Designing a nanobody against a thermonuclease family protein

The surface this nanobody covers is a patch of strands carrying small and branched nonpolar side chains, bordered by a loop with exposed backbone and by charged residues on nearby helices. It belongs to a thermonuclease family protein from the Brucella/Ochrobactrum group. All structures here are computer models, so every effect on binding is a prediction rather than a measurement.

The target sequence: MRETPSSSSFYAPSDAKTVTKPAKPSGSIAGRASVIDADTIEIHGQRIRIWGIDAPEGAQTCKDASGSEYRCGQIGSMKFASYLDEAQPIICAQRDVDRYSRIVASCVNTIGQDLATWLVRNGHALDWPMYSKGAYSRAQSEAKNRKAGIWQGTFVEPWEWRKLRKGAM

The starting nanobody: EVQLVESGGGLVQPGGSLRLSCAASGFTFDEYLMSWVRQAPGKGLEWIGRIYPDGLTLYNPSLQSLVTISRDNSKNTLYLQMNSLRAEDTATYYCARDSLLGGRLSYWGQGTTVTVSS

Here is the predicted structure of the unmutated complex.
Amino acid sequence: MRETPSSSSFYAPSDAKTVTKPAKPSGSIAGRASVIDADTIEIHGQRIRIWGIDAPEGAQTCKDASGSEYRCGQIGSMKFASYLDEAQPIICAQRDVDRYSRIVASCVNTIGQDLATWLVRNGHALDWPMYSKGAYSRAQSEAKNRKAGIWQGTFVEPWEWRKLRKGAM
Amino acid sequence: EVQLVESGGGLVQPGGSLRLSCAASGFTFDEYLMSWVRQAPGKGLEWIGRIYPDGLTLYNPSLQSLVTISRDNSKNTLYLQMNSLRAEDTATYYCARDSLLGGRLSYWGQGTTVTVSS
Repeated sequence: MRETPSSSSFYAPSDAKTVTKPAKPSGSIAGRASVIDADTIEIHGQRIRIWGIDAPEGAQTCKDASGSEYRCGQIGSMKFASYLDEAQPIICAQRDVDRYSRIVASCVNTIGQDLATWLVRNGHALDWPMYSKGAYSRAQSEAKNRKAGIWQGTFVEPWEWRKLRKGAM
Repeated sequence: EVQLVESGGGLVQPGGSLRLSCAASGFTFDEYLMSWVRQAPGKGLEWIGRIYPDGLTLYNPSLQSLVTISRDNSKNTLYLQMNSLRAEDTATYYCARDSLLGGRLSYWGQGTTVTVSS
């Protein structure tokens, strides 16, 4: 235990139902998470879309600093999986259900770190202002300034990339 | 070194309002879930609520109508707004880094005392 001598351990009260203990699917979901892609995880067979961000699609490529193409969607997912493995299990607080019946949620790891913030700060996902109202704009600016992840070069935003693929019918 | 310093406590009349602040340093504040807790004299710790970096809040249902938690990630500051205060809200108020898993609050401050009295 890494608790400081200046404070007592304290467990959240039982009436804090949405966030304190793992439960069957309801308003809060907890467990060991696997990565589907850099904005989607799965816990106990339930797919969870991470709220307020959008990551490059698995087939999506980006350009690195030299202009060379790389699979930024796949790389982001691999980096995310490694990150999750350092601090399992994951707990998610449901915010919504999307049109595909996926739970849309804010998620933290075992030490209280926010998954969406980590993804954006490391350049594996973008703040999606339509949904987040800019909640991750500071983390994104930091990623851009450090040229982290996809900010090392150029890329098409994932929401625009999806439109381009649809329009190529 | 992780430091959390609460301020804004004091004497307030019943029905009054008060805003508490928690200044954070020594860690990347906008990456962490944060909580407020309180301890009334002679009582155990009572969890007030928690706030995600993205602004999502979850409250103790018994206190939800009395409190609002907010944060300013650019200033590394956590806030607790309390309204319609009653004598039973007299307590020492603490902020803490929260960890949902294991149920532990780690790294918390010395507290700030609120006294609600005529």

Residues are numbered sequentially along each chain, not by an antibody scheme. In the binder's first binding loop, CDR1, Asp30 and Glu31 form salt bridges with target Arg121, while the backbones of Glu31 and Leu33 hydrogen bond to those of target Asp114 and Gly112. In CDR2, Tyr52 lies across the target's strands and Asp54 pairs with target Arg95. CDR3 adds nonpolar contact through Leu100 and Leu101. Each variant is built on, and compared with, the best design so far, called the parent.

S99Q+L100M yields a binder predicted to grip the target far less firmly than the parent. In the parent's CDR3, Ser99 grazes the target loop from Thr110 to Gly112, and Leu100 rests on target Ile91 and Val108. The variant has no reliable modeled placement. The longer glutamine may crowd the loop, but the two mutations cannot be judged separately.

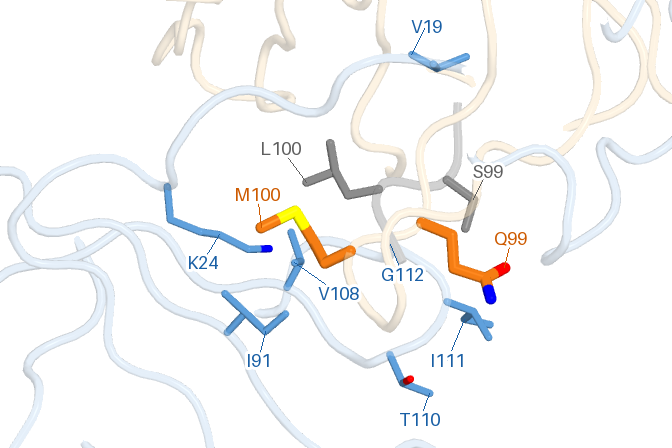
S99Q+L100M near target Ile91, Val108 and Ile111, with old side chains in gray, new ones in orange and target residues in blue. Dashes in these pictures mark polar contacts in a single prediction; some don't hold up in repeat predictions, and the text doesn't count them.

So here's the deal with the D98G variant: it is predicted to bind worse. This CDR3 position only brushes target Ile111 and Gly112, before and after. The binder shifts, gaining contacts that include a hydrogen bond from its Arg50 to target Ser28, but its Leu100 leaves target Ile91. Glycine's flexibility may loosen the loop that presents that leucine.

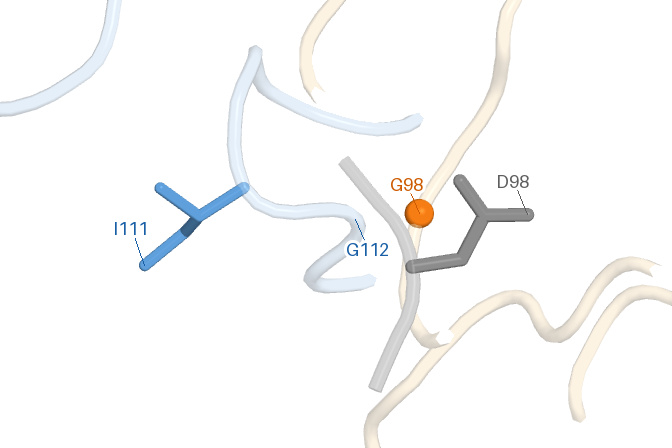
D98G beside target Ile111 and Gly112.

Once L33N+D54Y is made, the binder is expected to grip far more loosely than the parent does. Binder Leu33 normally covers target Val108. Binder Asp54 nestles against target Trp51 and Tyr136 and hydrogen bonds to target Ser106 and Tyr136. No convincing complex emerges, and either a polar residue on a nonpolar patch or a bulky ring in a snug site could be responsible.

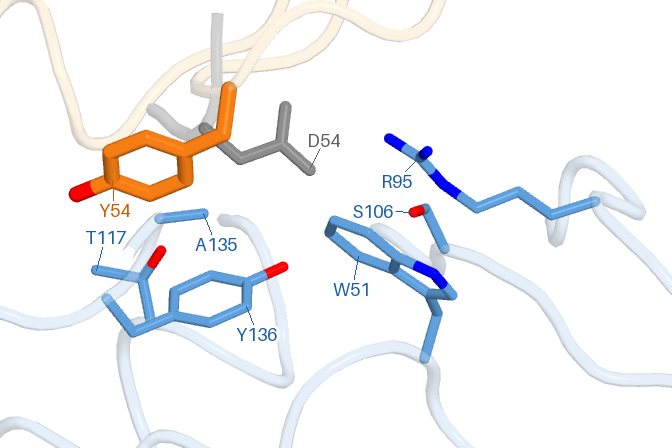
D54Y among target Trp51, Arg95, Ser106 and Tyr136.

Status of Y52F+D54Y+R104E: predicted affinity sharply diminished versus the parent. The parent's Tyr52 lies on target Ala93, Ser106 and Val108, while its Arg104 in CDR3 just reaches target Ser9. The new contacts are too uncertain to read. Tyrosine at binder position 54 is again a suspect, though again it has company.

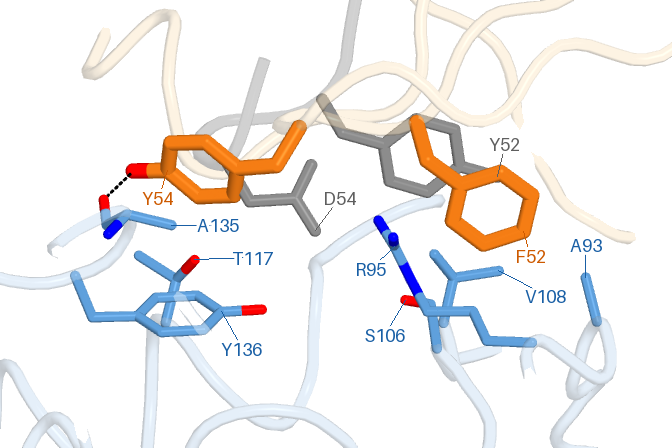
Y52F and D54Y with target Ala93, Arg95, Val108 and Tyr136.

The D30S change seems to hurt badly in the prediction, leaving no dependable binding pose. Binder Asp30 sits close to the like-charged target Glu142, but it also forms a salt bridge with target Arg121. Serine cannot make that bridge, and since this mutation stands alone, the attraction probably outweighs the repulsion.

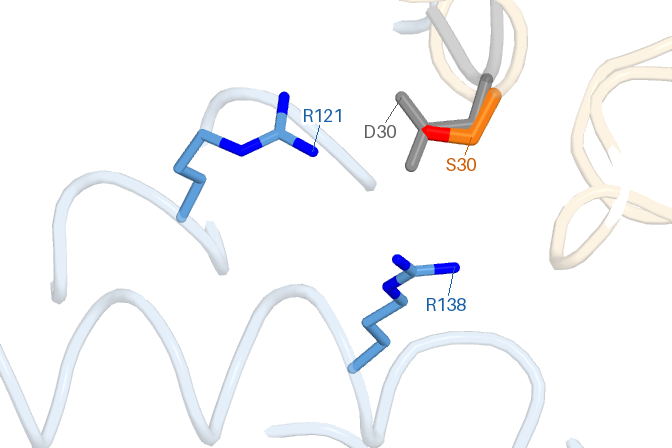
D30S near target Arg121 and Arg138.

Swapping in Y32S+D54E is predicted to leave a much weaker binder, with no settled position on the target. Serine removes the ring and hydrogen bond that binder Tyr32 offers target Gln113. Glutamate keeps the charge at binder position 54 but lengthens the side chain near target Asp114, another acid. Either could contribute.

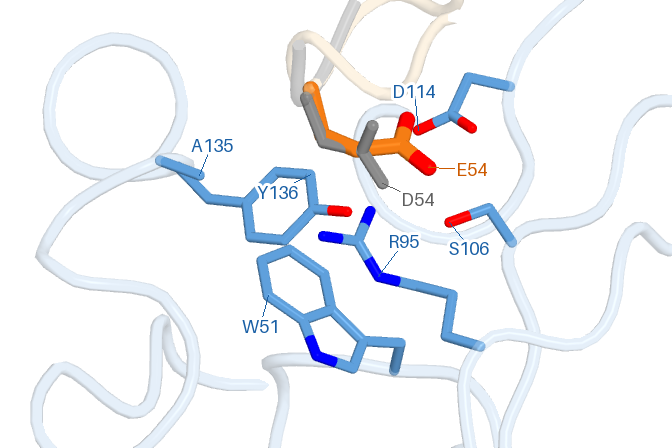
D54E, laid onto the parent's pose, near target Trp51, Arg95, Asp114 and Tyr136.

Y32N+R50Y+G103I yields a binder modeled to hold the target far less firmly. Neither Arg50 in CDR2 nor Gly103 in CDR3 has a steady target contact in the parent, and the variant cannot be placed reliably. Losing the binder's Tyr32 ring is one plausible cause, though the two new bulky groups could also disturb the loops.

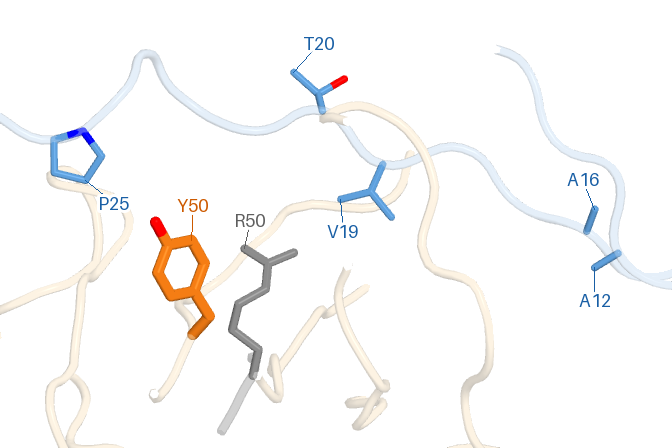
R50Y near target Val19, Thr20 and Pro25.

Here's the deal with Y32E+S99R: predicted binding is much worse. Both binder positions face the target loop from Thr110 to Gln113, where the parent offers a ring and a small serine. Long, charged side chains may fit poorly there, but there is no trustworthy pose to confirm it.

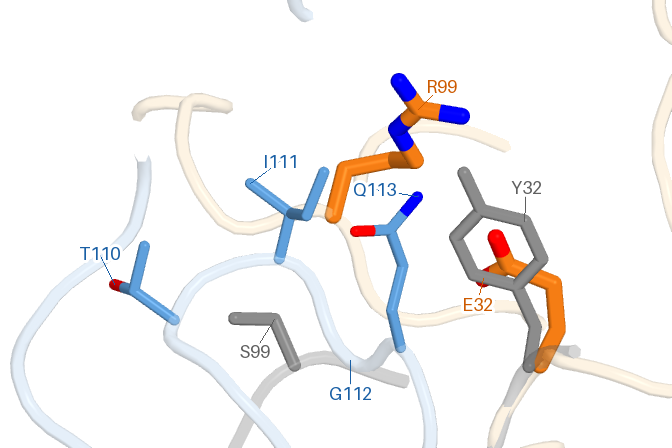
Y32E+S99R, laid onto the parent's pose, beside target Thr110 through Gln113.

With L56N made, the binder is expected to hold on far more loosely, and its placement becomes uncertain. Leu56 in CDR2 leans on target Arg95. Arginine has a nonpolar stem beneath its charged tip, and the polar asparagine probably covers it less well.

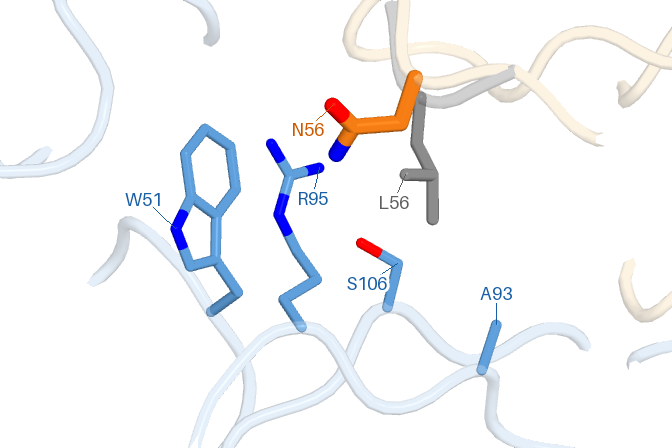
L56N, laid onto the parent's pose, near target Ala93 and Arg95.

Status of S106T+Y107D: computed affinity greatly diminished. At the end of CDR3, the binder's own Ser106 has no lasting target contact, and its Tyr107 only skims target Thr4. The variant finds no clear pose, and these sparse contacts do not explain the loss.

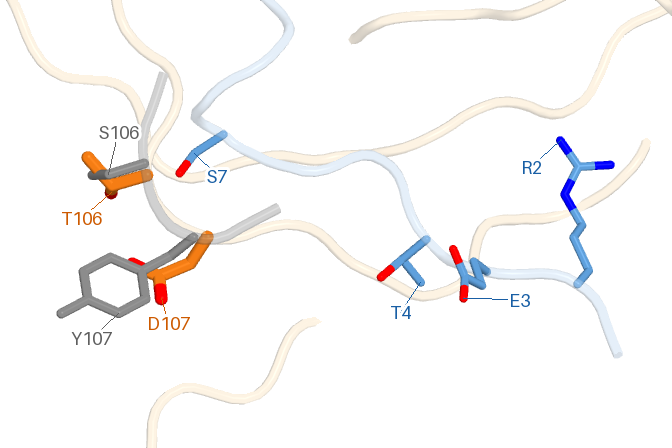
S106T+Y107D near target Arg2, Glu3, Thr4 and Ser7.

The R104Y change seems to hurt predicted binding. Binder Arg104 only grazes target Ser9, whereas the tyrosine settles against target Ala16. The added packing does not account for the result, a reminder that a new contact need not be a gain.

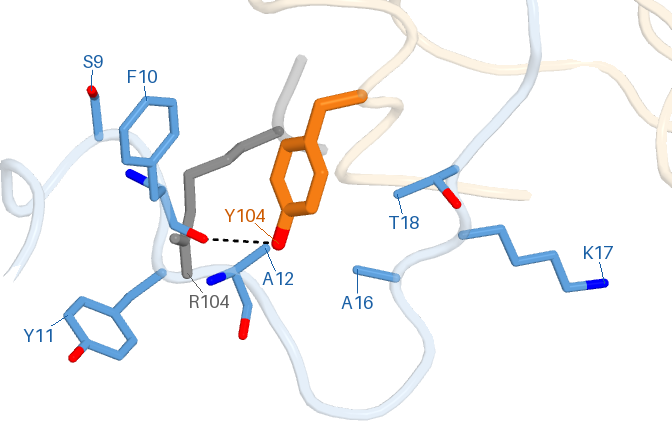
R104Y with target Ser9, Tyr11 and Ala16.

Swapping in Y32F+D54S+L100F is predicted to make a stronger binder, which replaces the starting design as the parent. The pose shifts. Binder Phe32 gives up the hydrogen bond to target Gln113 but lies against both it and Gly112. Binder Ser54 stays against target Trp51 and Tyr136, loses the hydrogen bonds to target Ser106 and Tyr136, and trades the salt bridge with target Arg95 for a hydrogen bond. Binder Phe100 keeps target Ile91 but loses Val108. Removing a negative charge beside target Asp114 may help, although no single mutation can take the credit.

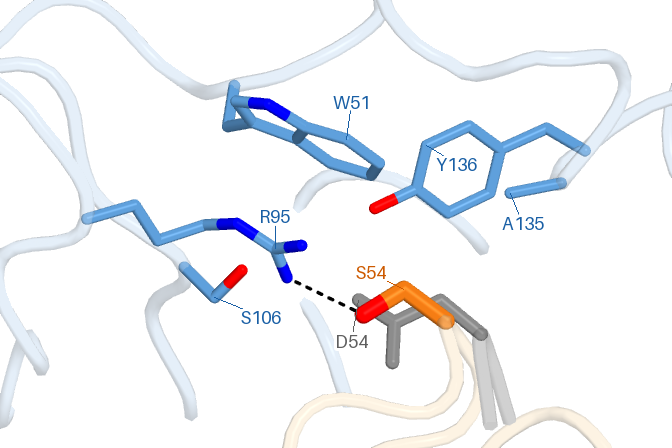
D54S among target Trp51, Arg95, Ser106 and Tyr136.

Y107R yields a binder predicted to grip about as firmly as the parent, and it is not carried forward. Binder Tyr107 has no steady contact in this parent, while the arginine reaches target Phe10. Elsewhere, binder Leu58 picks up target Pro25 and binder Phe32 loses target Gly112, so the changes may cancel.

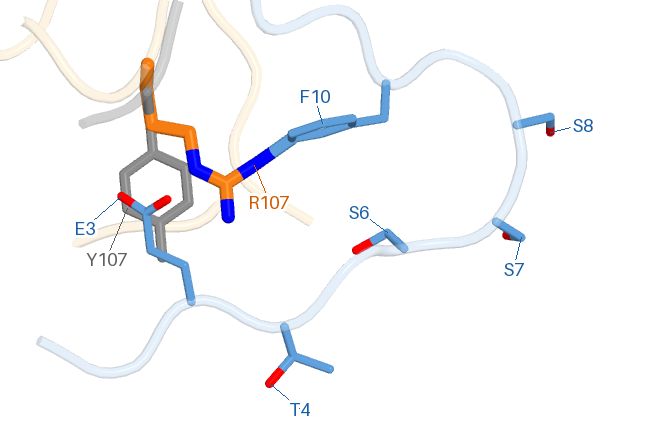
Y107R near target Thr4, Ser7 and Phe10.

So here's the deal with P53A: it is modeled to bind better, and it becomes the parent. Alanine at this CDR2 position rests on target Asp114 just as proline does. Next door, binder Ser54 gains a hydrogen bond to target Ser106, while binder Arg104 loses contact with target Tyr11. Releasing proline's backbone constraint may let the loop settle more comfortably.

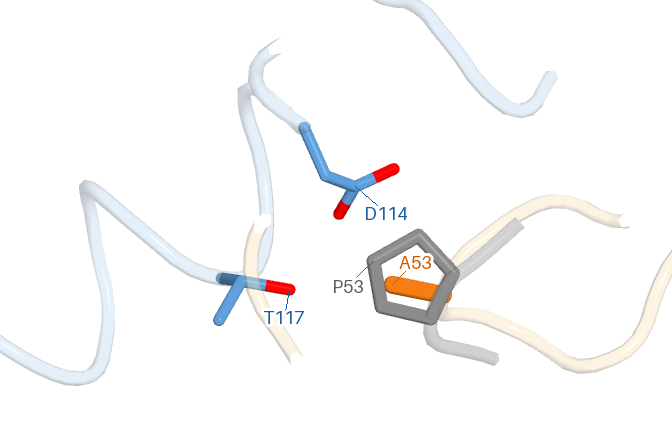
P53A beside target Asp114 and Thr117.

Once Y52F+L56Y is made, the binder is expected to grip more tightly than the parent, and both mutations are kept. Binder Phe52 covers target Ala93, Ser106 and Val108 as tyrosine does, suggesting that the hydroxyl is dispensable. Binder Tyr56 keeps the leucine's contact with target Arg95 but not its contact with Ala93, and an aromatic face can suit arginine well. As the pose shifts, binder Phe100 gains target Pro25 and Val108, binder Ser54 exchanges its bond to target Ser106 for packing against Tyr136, and binder Ser99 leaves target Ile111. How the two mutations share the benefit is unresolved.

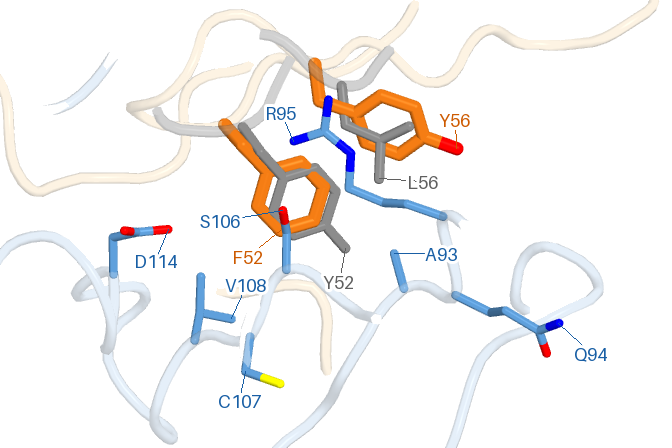
Y52F+L56Y with target Ala93, Arg95, Ser106 and Val108.

The best design overall carries Y32F+Y52F+P53A+D54S+L56Y+L100F. It is predicted to bind far better than the start, and its interface is modeled with confidence.

Its sequence: EVQLVESGGGLVQPGGSLRLSCAASGFTFDEFLMSWVRQAPGKGLEWIGRIFASGYTLYNPSLQSLVTISRDNSKNTLYLQMNSLRAEDTATYYCARDSFLGGRLSYWGQGTTVTVSS

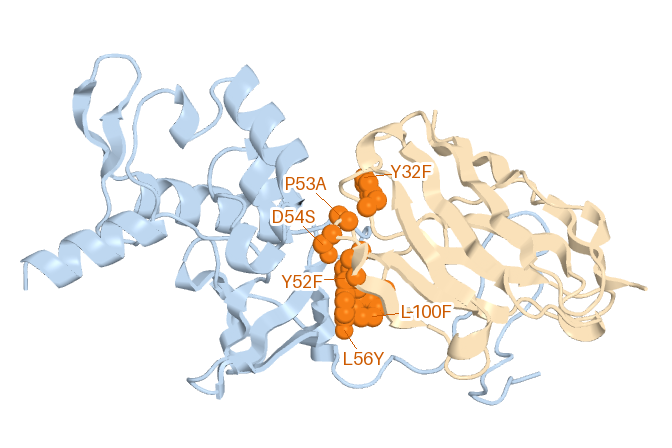
The whole final complex, with the target in pale blue, the binder in pale orange and side chains that differ from the start as orange spheres.

The predictions favor a binder whose CDR1 keeps acids at positions 30 and 31 facing target Arg121, a ring at 32 against target Gly112 and Gln113, and Leu33 over target Val108, with the backbone hydrogen bonds intact. In CDR2 they favor a ring at 52 on the strands, alanine over proline at 53, a small neutral residue at 54, and leucine or tyrosine at 56 against target Arg95. In CDR3, nonpolar side chains at 100 and 101 cover the area around target Ile91.

Single mutations argue against serine at binder position 30, asparagine at 56, glycine at 98 and tyrosine at 104. Losing the ring at 32 or enlarging the side chain at 54 also looks unfavorable, though that evidence comes only from combined mutations.